Q: How does a nanobody hold a surface where exposed aromatic and aliphatic side chains lie among lysines, arginines and an aspartate? That is the problem posed by this site on a bacterial YafQ family toxin, from a type II toxin-antitoxin system.

The target sequence: MMKIRFKKSFWKYYAKLTSKQRKAVDRAIVIFRKDPFSPKLRNHSLRGKLSDERSIVAGYDLRIIFREEGGYCLVIMITVGTHDEVYK

The starting nanobody: QVQLQESGGGSVQAGGSLRLSCVASGSIRGPILMDWYRQAPGKQRELVAGIFGTGFKNYGDFVKGRFTISRDNAKNTVYLQMDSLKPEDTAVYYCAAFVLTPSGTVYEYWGHGTQVTVSS

Modelled complex:
Amino acid sequence: MMKIRFKKSFWKYYAKLTSKQRKAVDRAIVIFRKDPFSPKLRNHSLRGKLSDERSIVAGYDLRIIFREEGGYCLVIMITVGTHDEVYK
Amino acid sequence: QVQLQESGGGSVQAGGSLRLSCVASGSIRGPILMDWYRQAPGKQRELVAGIFGTGFKNYGDFVKGRFTISRDNAKNTVYLQMDSLKPEDTAVYYCAAFVLTPSGTVYEYWGHGTQVTVSS
């Protein structure tokens, strides 16, 4: 059973999104709760100093950065934003 | 500052139905996400259902179409309609909410829980 926690940073940026962007993010989270490996999410690892973090797609321009533990037993949603905002 | 009050728990025979309510009171506009969780003795807390402020819903795998989450934004209330109840559904059910404050901070709030007991 996958548990999903959200960091304050995730909600901070989520609150700045437009209505359309929030819907895209919500849809991505719903898909993720059912199947984190859905092809629609393009779930992939990040490298470098962010090596334990992963990314999924929410709509065209948005990415959600998260970390998982124990084979997705625990997922921590870290932040959300445009490609440039999250990959800096 | 936000308080969550669950109600609607109780005892029911297997095959029966219950409707849980969770009222979010406070000076803040409605939650951006409301979840129902449950915890049986000796088990870890697990997600039952969630509903976003946008209207998107999701359910835990064990629900299998038996439960329905809904919301009434005018009352800041979320409901969990539980049908075809099984003894395995016996647990304390918790409401959780993620609430955006005027300052832009999101806080996580939890209710005290309501007991659901399903007898065979």

A: It has to cover the nonpolar patches while leaving charged groups either solvated or paired. Every structure and binding outcome discussed here is computed, not measured. Numbering runs sequentially along each chain, without an antibody scheme.

Q: In the nanobody's CDR2, F56 lies against target helix residues K23, D26 and R27. What does F56Y do?

A: Predicted binding is essentially unchanged. Tyrosine meets the same residues, so its hydroxyl seems to add little. The start remains the working design.

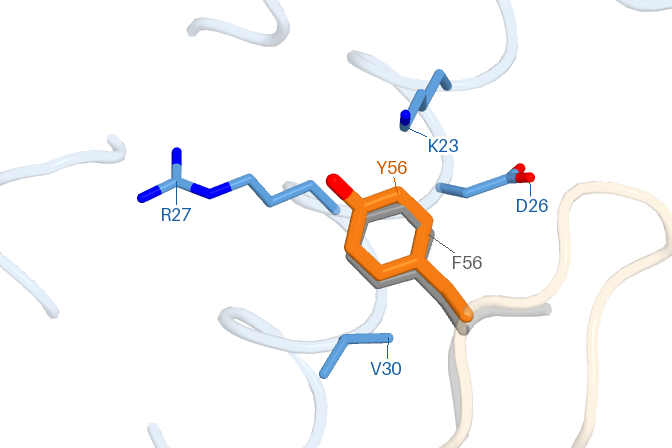
F56Y beside target K23, D26 and R27, with the old side chain gray, the new one orange and target residues blue. The close-ups each come from a single predicted structure, whose polar contacts are dashed; the text goes by what most predictions agree on, which may be fewer bonds.

Q: Binder T54 touches target K23 and hydrogen-bonds to D26, while F98 in CDR3 contacts target W11. What about T54N+F98Y?

A: The result is a predicted loss. The mutant has no reliable modelled placement, and either replacement could be responsible.

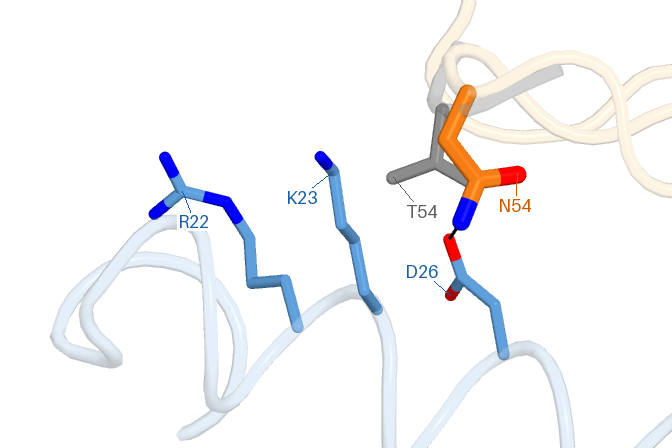
T54N near target R22, K23 and D26.

Q: L33 in CDR1 rests against target F6 and W11. How does L33F+F56Y fare, with F56 again starting beside K23, D26 and R27?

A: Predicted affinity decreases, and the binding geometry becomes uncertain. Since F56Y alone is neutral, L33F is the likelier cause, perhaps because a ring fits poorly there.

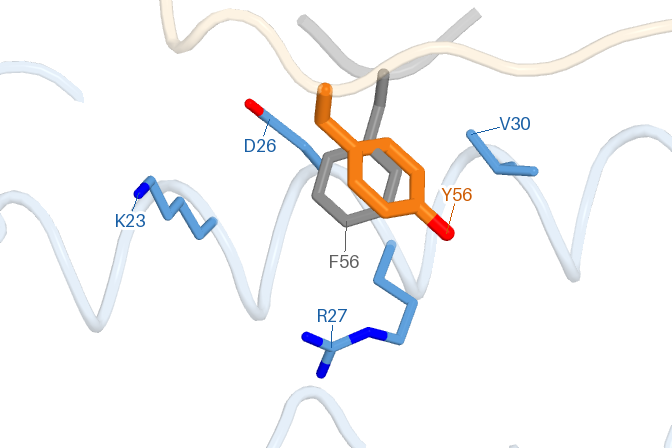
F56Y with target K23, D26, R27 and V30.

Q: What if F56G removes the side chain covering target K23, D26 and R27?

A: Predicted binding is weaker, with no convincing docked arrangement. Glycine probably leaves that helix surface uncovered and may loosen the loop.

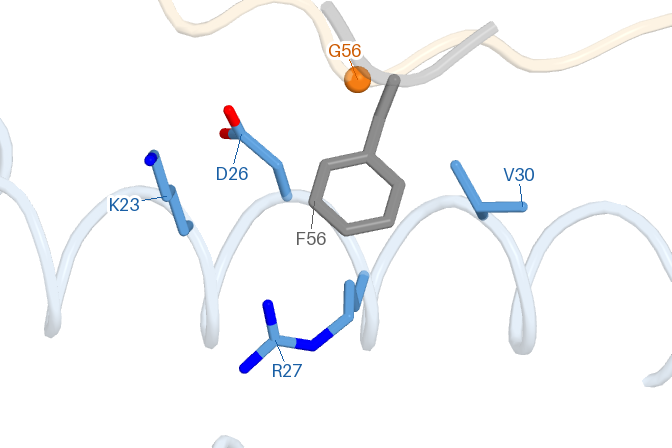
F56G beside target K23, D26 and R27.

Q: I32 in CDR1 contacts target W11 and Y14, and L100 in CDR3 grazes A15 and R22. What comes of I32M+L100G?

A: There is no clear predicted change. Methionine keeps both aromatic partners, while glycine makes no consistent contact. Elsewhere, binder D61 gains a salt bridge to target K34, and N58 loses its packing against R33. The working design stays the same.

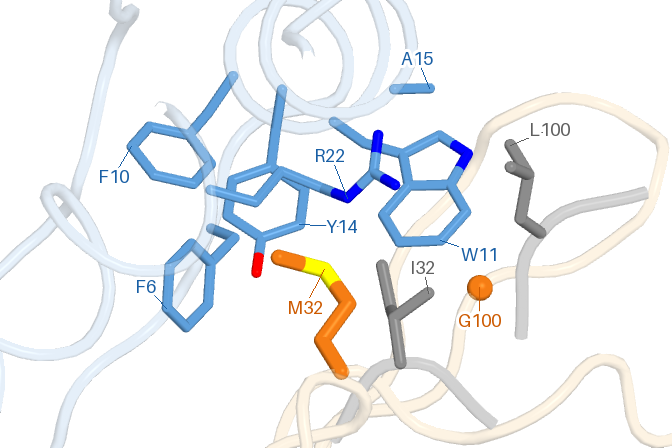
I32M+L100G with target W11, Y14, A15 and R22.

Q: F52 in CDR2 sits on target D26, I29 and V30. How does F52I compare?

A: It brings a predicted loss and no dependable pose. Isoleucine is hydrophobic too, but probably cannot reproduce the ring's broad, flat surface.

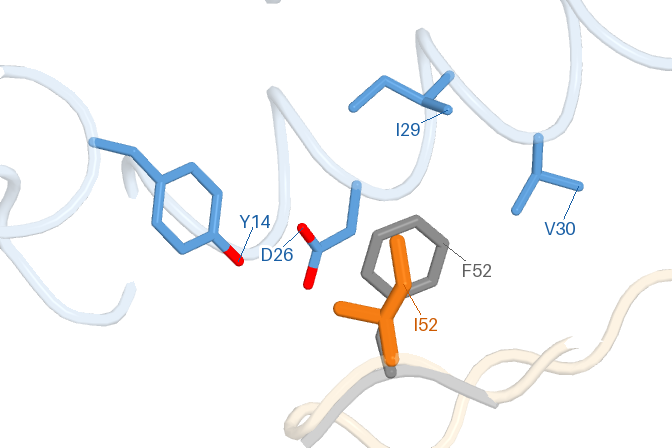
F52I laid onto the earlier design's pose, near target D26, I29 and V30.

Q: And L33K, at the leucine touching target F6 and W11?

A: Predicted affinity falls, and the mutant cannot be placed with confidence. A charge may be costly in this nonpolar spot. Since the phenylalanine mutant also suffers, leucine's shape may matter as well.

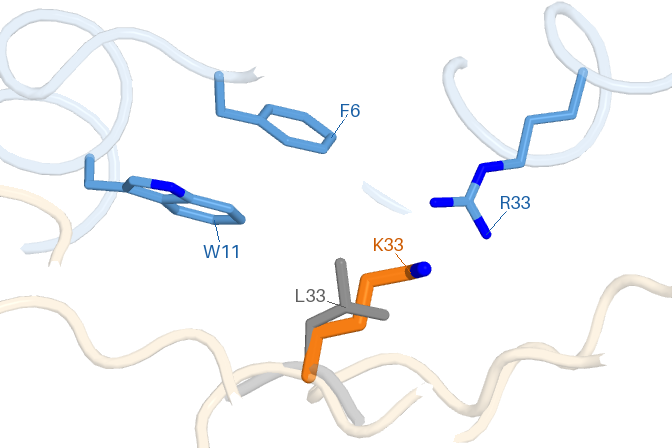
L33K laid onto the earlier design's pose, with target F6, W11 and R33.

Q: N58 in CDR2 touches target V30 and R33 and hydrogen-bonds to the latter. What happens with N58V?

A: Binding is predicted to be weaker, with the pose unresolved. Valine's side chain cannot hydrogen-bond, which plausibly costs the link to R33.

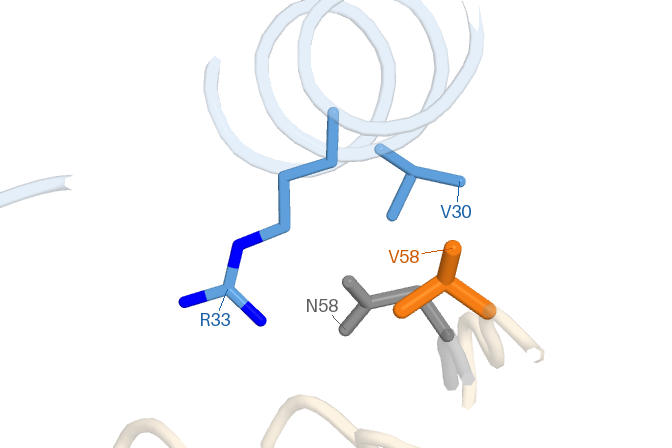
N58V beside target V30 and R33.

Q: F56 covers target K23, D26 and R27, whereas T105 in CDR3 has no consistent partner. What does F56V+T105D do?

A: It gives a large predicted gain and becomes the working design. Valine keeps the same helix contacts, and D105 forms a salt bridge with target K8. Binder D61 also pairs with K34, while the binder's L33, E46 and N58 lose packing against W11, M1 and R33, respectively. Charge pairing and a more compact fit may both help, but neither replacement is isolated.

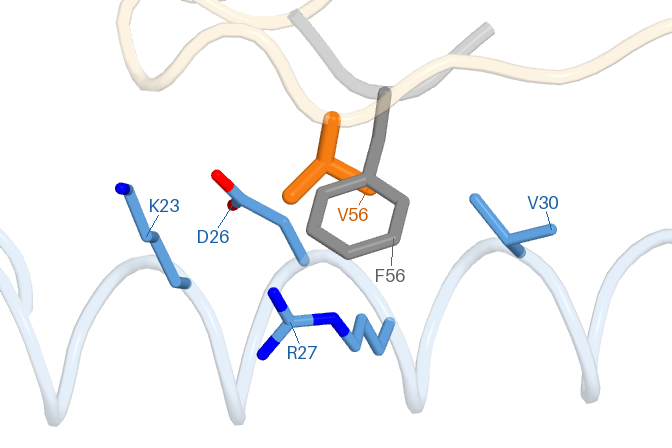
F56V with target K23, D26, R27 and V30.

Q: In this working design, binder I32 touches target W11. What about I32F?

A: Predicted affinity holds level, so the replacement is not kept. The ring reaches F6, W11 and Y14, and binder S103 gains a backbone hydrogen bond to K8, but the D105 salt bridge disappears. These changes may offset each other.

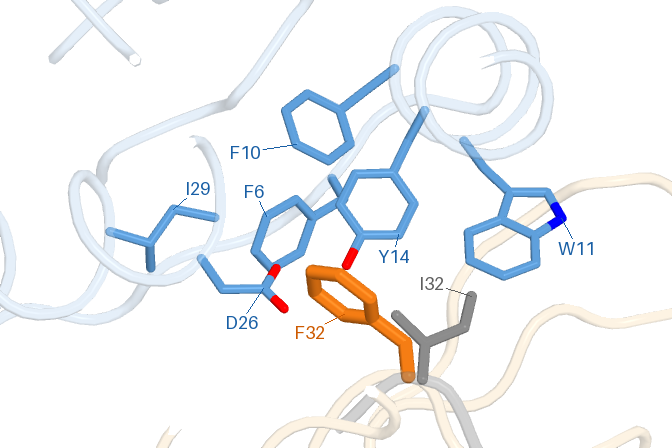
I32F among target F6, W11 and Y14.

Q: Binder T54 now touches target R22 and K23 and hydrogen-bonds to D26. N58 touches V30 and hydrogen-bonds to R33. How does T54N+N58G fare?

A: The predicted loss is large, and no trustworthy pose emerges. Disturbing both polar anchors is a plausible cause, though their shares cannot be separated.

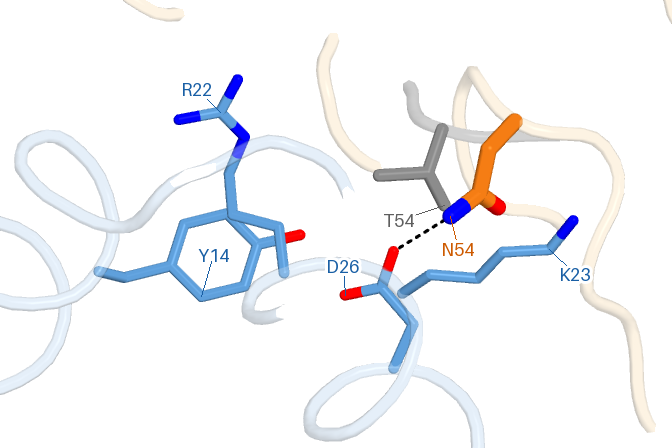
T54N near target R22, K23 and D26.

Q: Binder V56 lies against target K23, D26 and R27. What follows from V56G?

A: Predicted binding is much weaker, and the placement is again uncertain. Phenylalanine, tyrosine and valine all serve here, so the position seems to need a side chain, though not necessarily a ring.

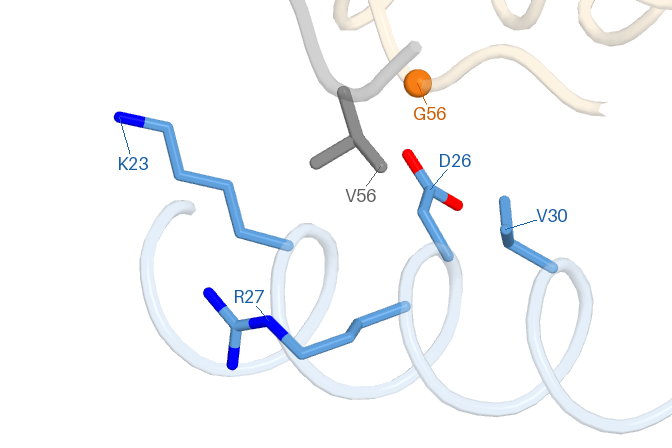
V56G beside target K23, D26 and R27.

Q: Binder L100 now has no regular contact with the target. What does L100V change?

A: Predicted affinity increases, making this the working design. V100 reaches target W11, binder V106 meets F6, and S103 makes a backbone hydrogen bond to K8. The shorter, branched side chain may help CDR3 settle against the aromatic patch.

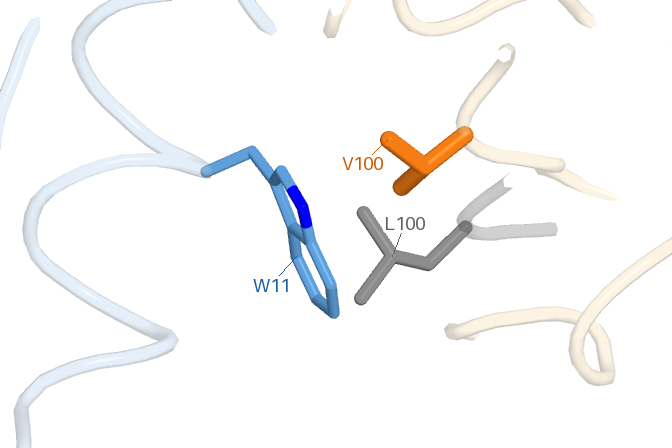
L100V next to target W11.

Q: Binder F52 currently contacts target D26 and I29. What about F52L?

A: Predicted affinity drops sharply. Leucine still touches both residues, and binder T54 even adds contacts with D26, so the contacts do not explain the drop. Together with F52I, it suggests that the aromatic ring matters.

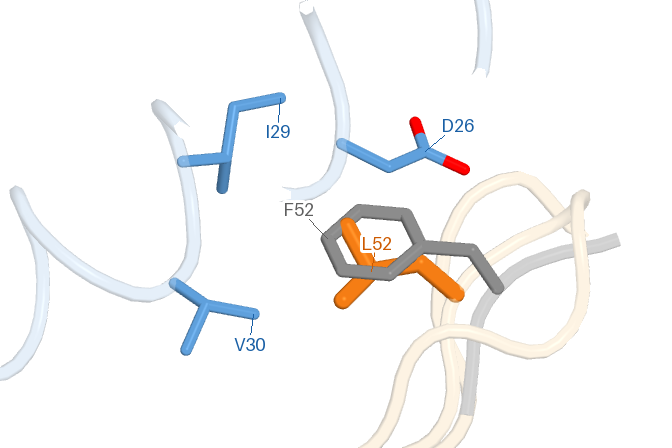
F52L with target D26, I29 and V30.

Q: With V100 in place, binder I32 touches target F6 and W11. How does I32F fare here?

A: This time there is a predicted gain, and the mutant becomes the working design. The ring keeps both partners and adds Y14. The only sequence difference from the earlier, neutral I32F mutant is L100V, so the benefit appears to depend on how CDR3 shares this patch.

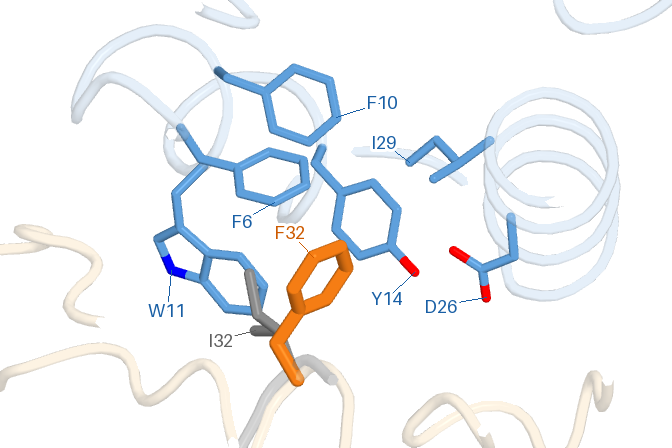
I32F with target F6, F10, W11 and Y14.

Q: S103 in CDR3 makes a backbone hydrogen bond to target K8. What does S103G do?

A: Predicted binding stays about the same. Glycine keeps that bond, which suggests the serine side chain is dispensable. The working design retains S103.

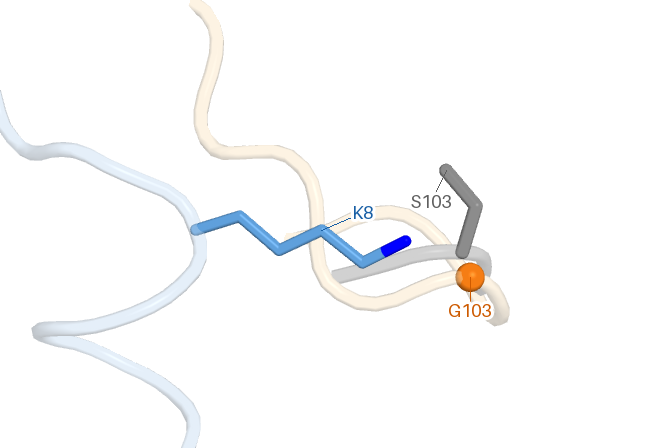
S103G beside target K8.

Q: Binder T54 touches target R22 and K23 and hydrogen-bonds to D26, while D105 now only brushes K8. What about T54L+D105Y?

A: The pair produces a predicted loss. Leucine contacts S19, R22 and K23 but gives up the D26 hydrogen bond, and tyrosine lies against K8 without a complementary charge. Either lost polar feature could outweigh the added packing.

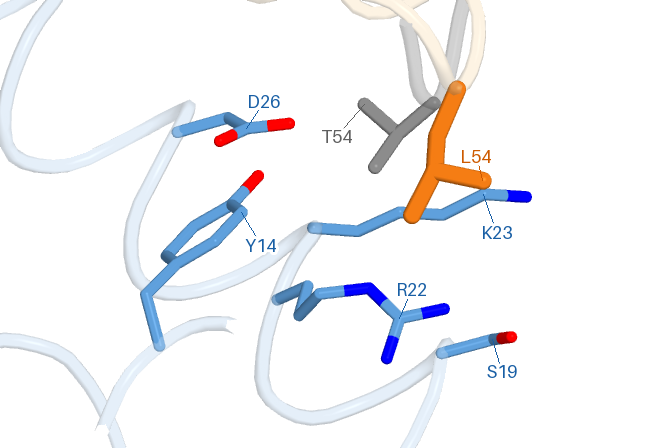
T54L near target S19, R22, K23 and D26.

Q: Which design is best overall?

A: The one carrying I32F+F56V+L100V+T105D. Its predicted binding is much stronger than the start's, and its interface is modelled with confidence.

Its sequence: QVQLQESGGGSVQAGGSLRLSCVASGSIRGPFLMDWYRQAPGKQRELVAGIFGTGVKNYGDFVKGRFTISRDNAKNTVYLQMDSLKPEDTAVYYCAAFVVTPSGDVYEYWGHGTQVTVSS

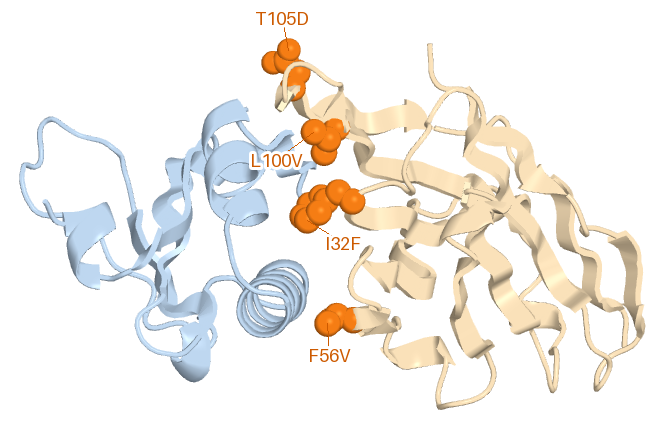
The final complex, with the target pale blue, the binder pale orange and side chains that differ from the start as orange spheres.

Q: What does this target want from a binder?

A: The predictions favor nonpolar cover for the target's F6, W11 and Y14. The binder supplies it through a ring at position 32 paired with a compact valine at 100, supported by F98 and V106. Along the target helix bearing D26, I29 and V30, they favor phenylalanine at binder position 52 and a side chain such as valine at 56.

Polar partners complete the modelled interface. Binder T54 hydrogen-bonds to target D26, N58 and D35 engage R33, Y59 and D61 engage K34, and a backbone hydrogen bond links position 103 to K8. Aspartate at 105 belongs to the best design, although its salt bridge does not persist.

The predictions argue against isoleucine or leucine at binder position 52, glycine at 56, valine at 58, and lysine or probably phenylalanine at 33. Replacing T54 also looks risky, though every such mutant carries a second change.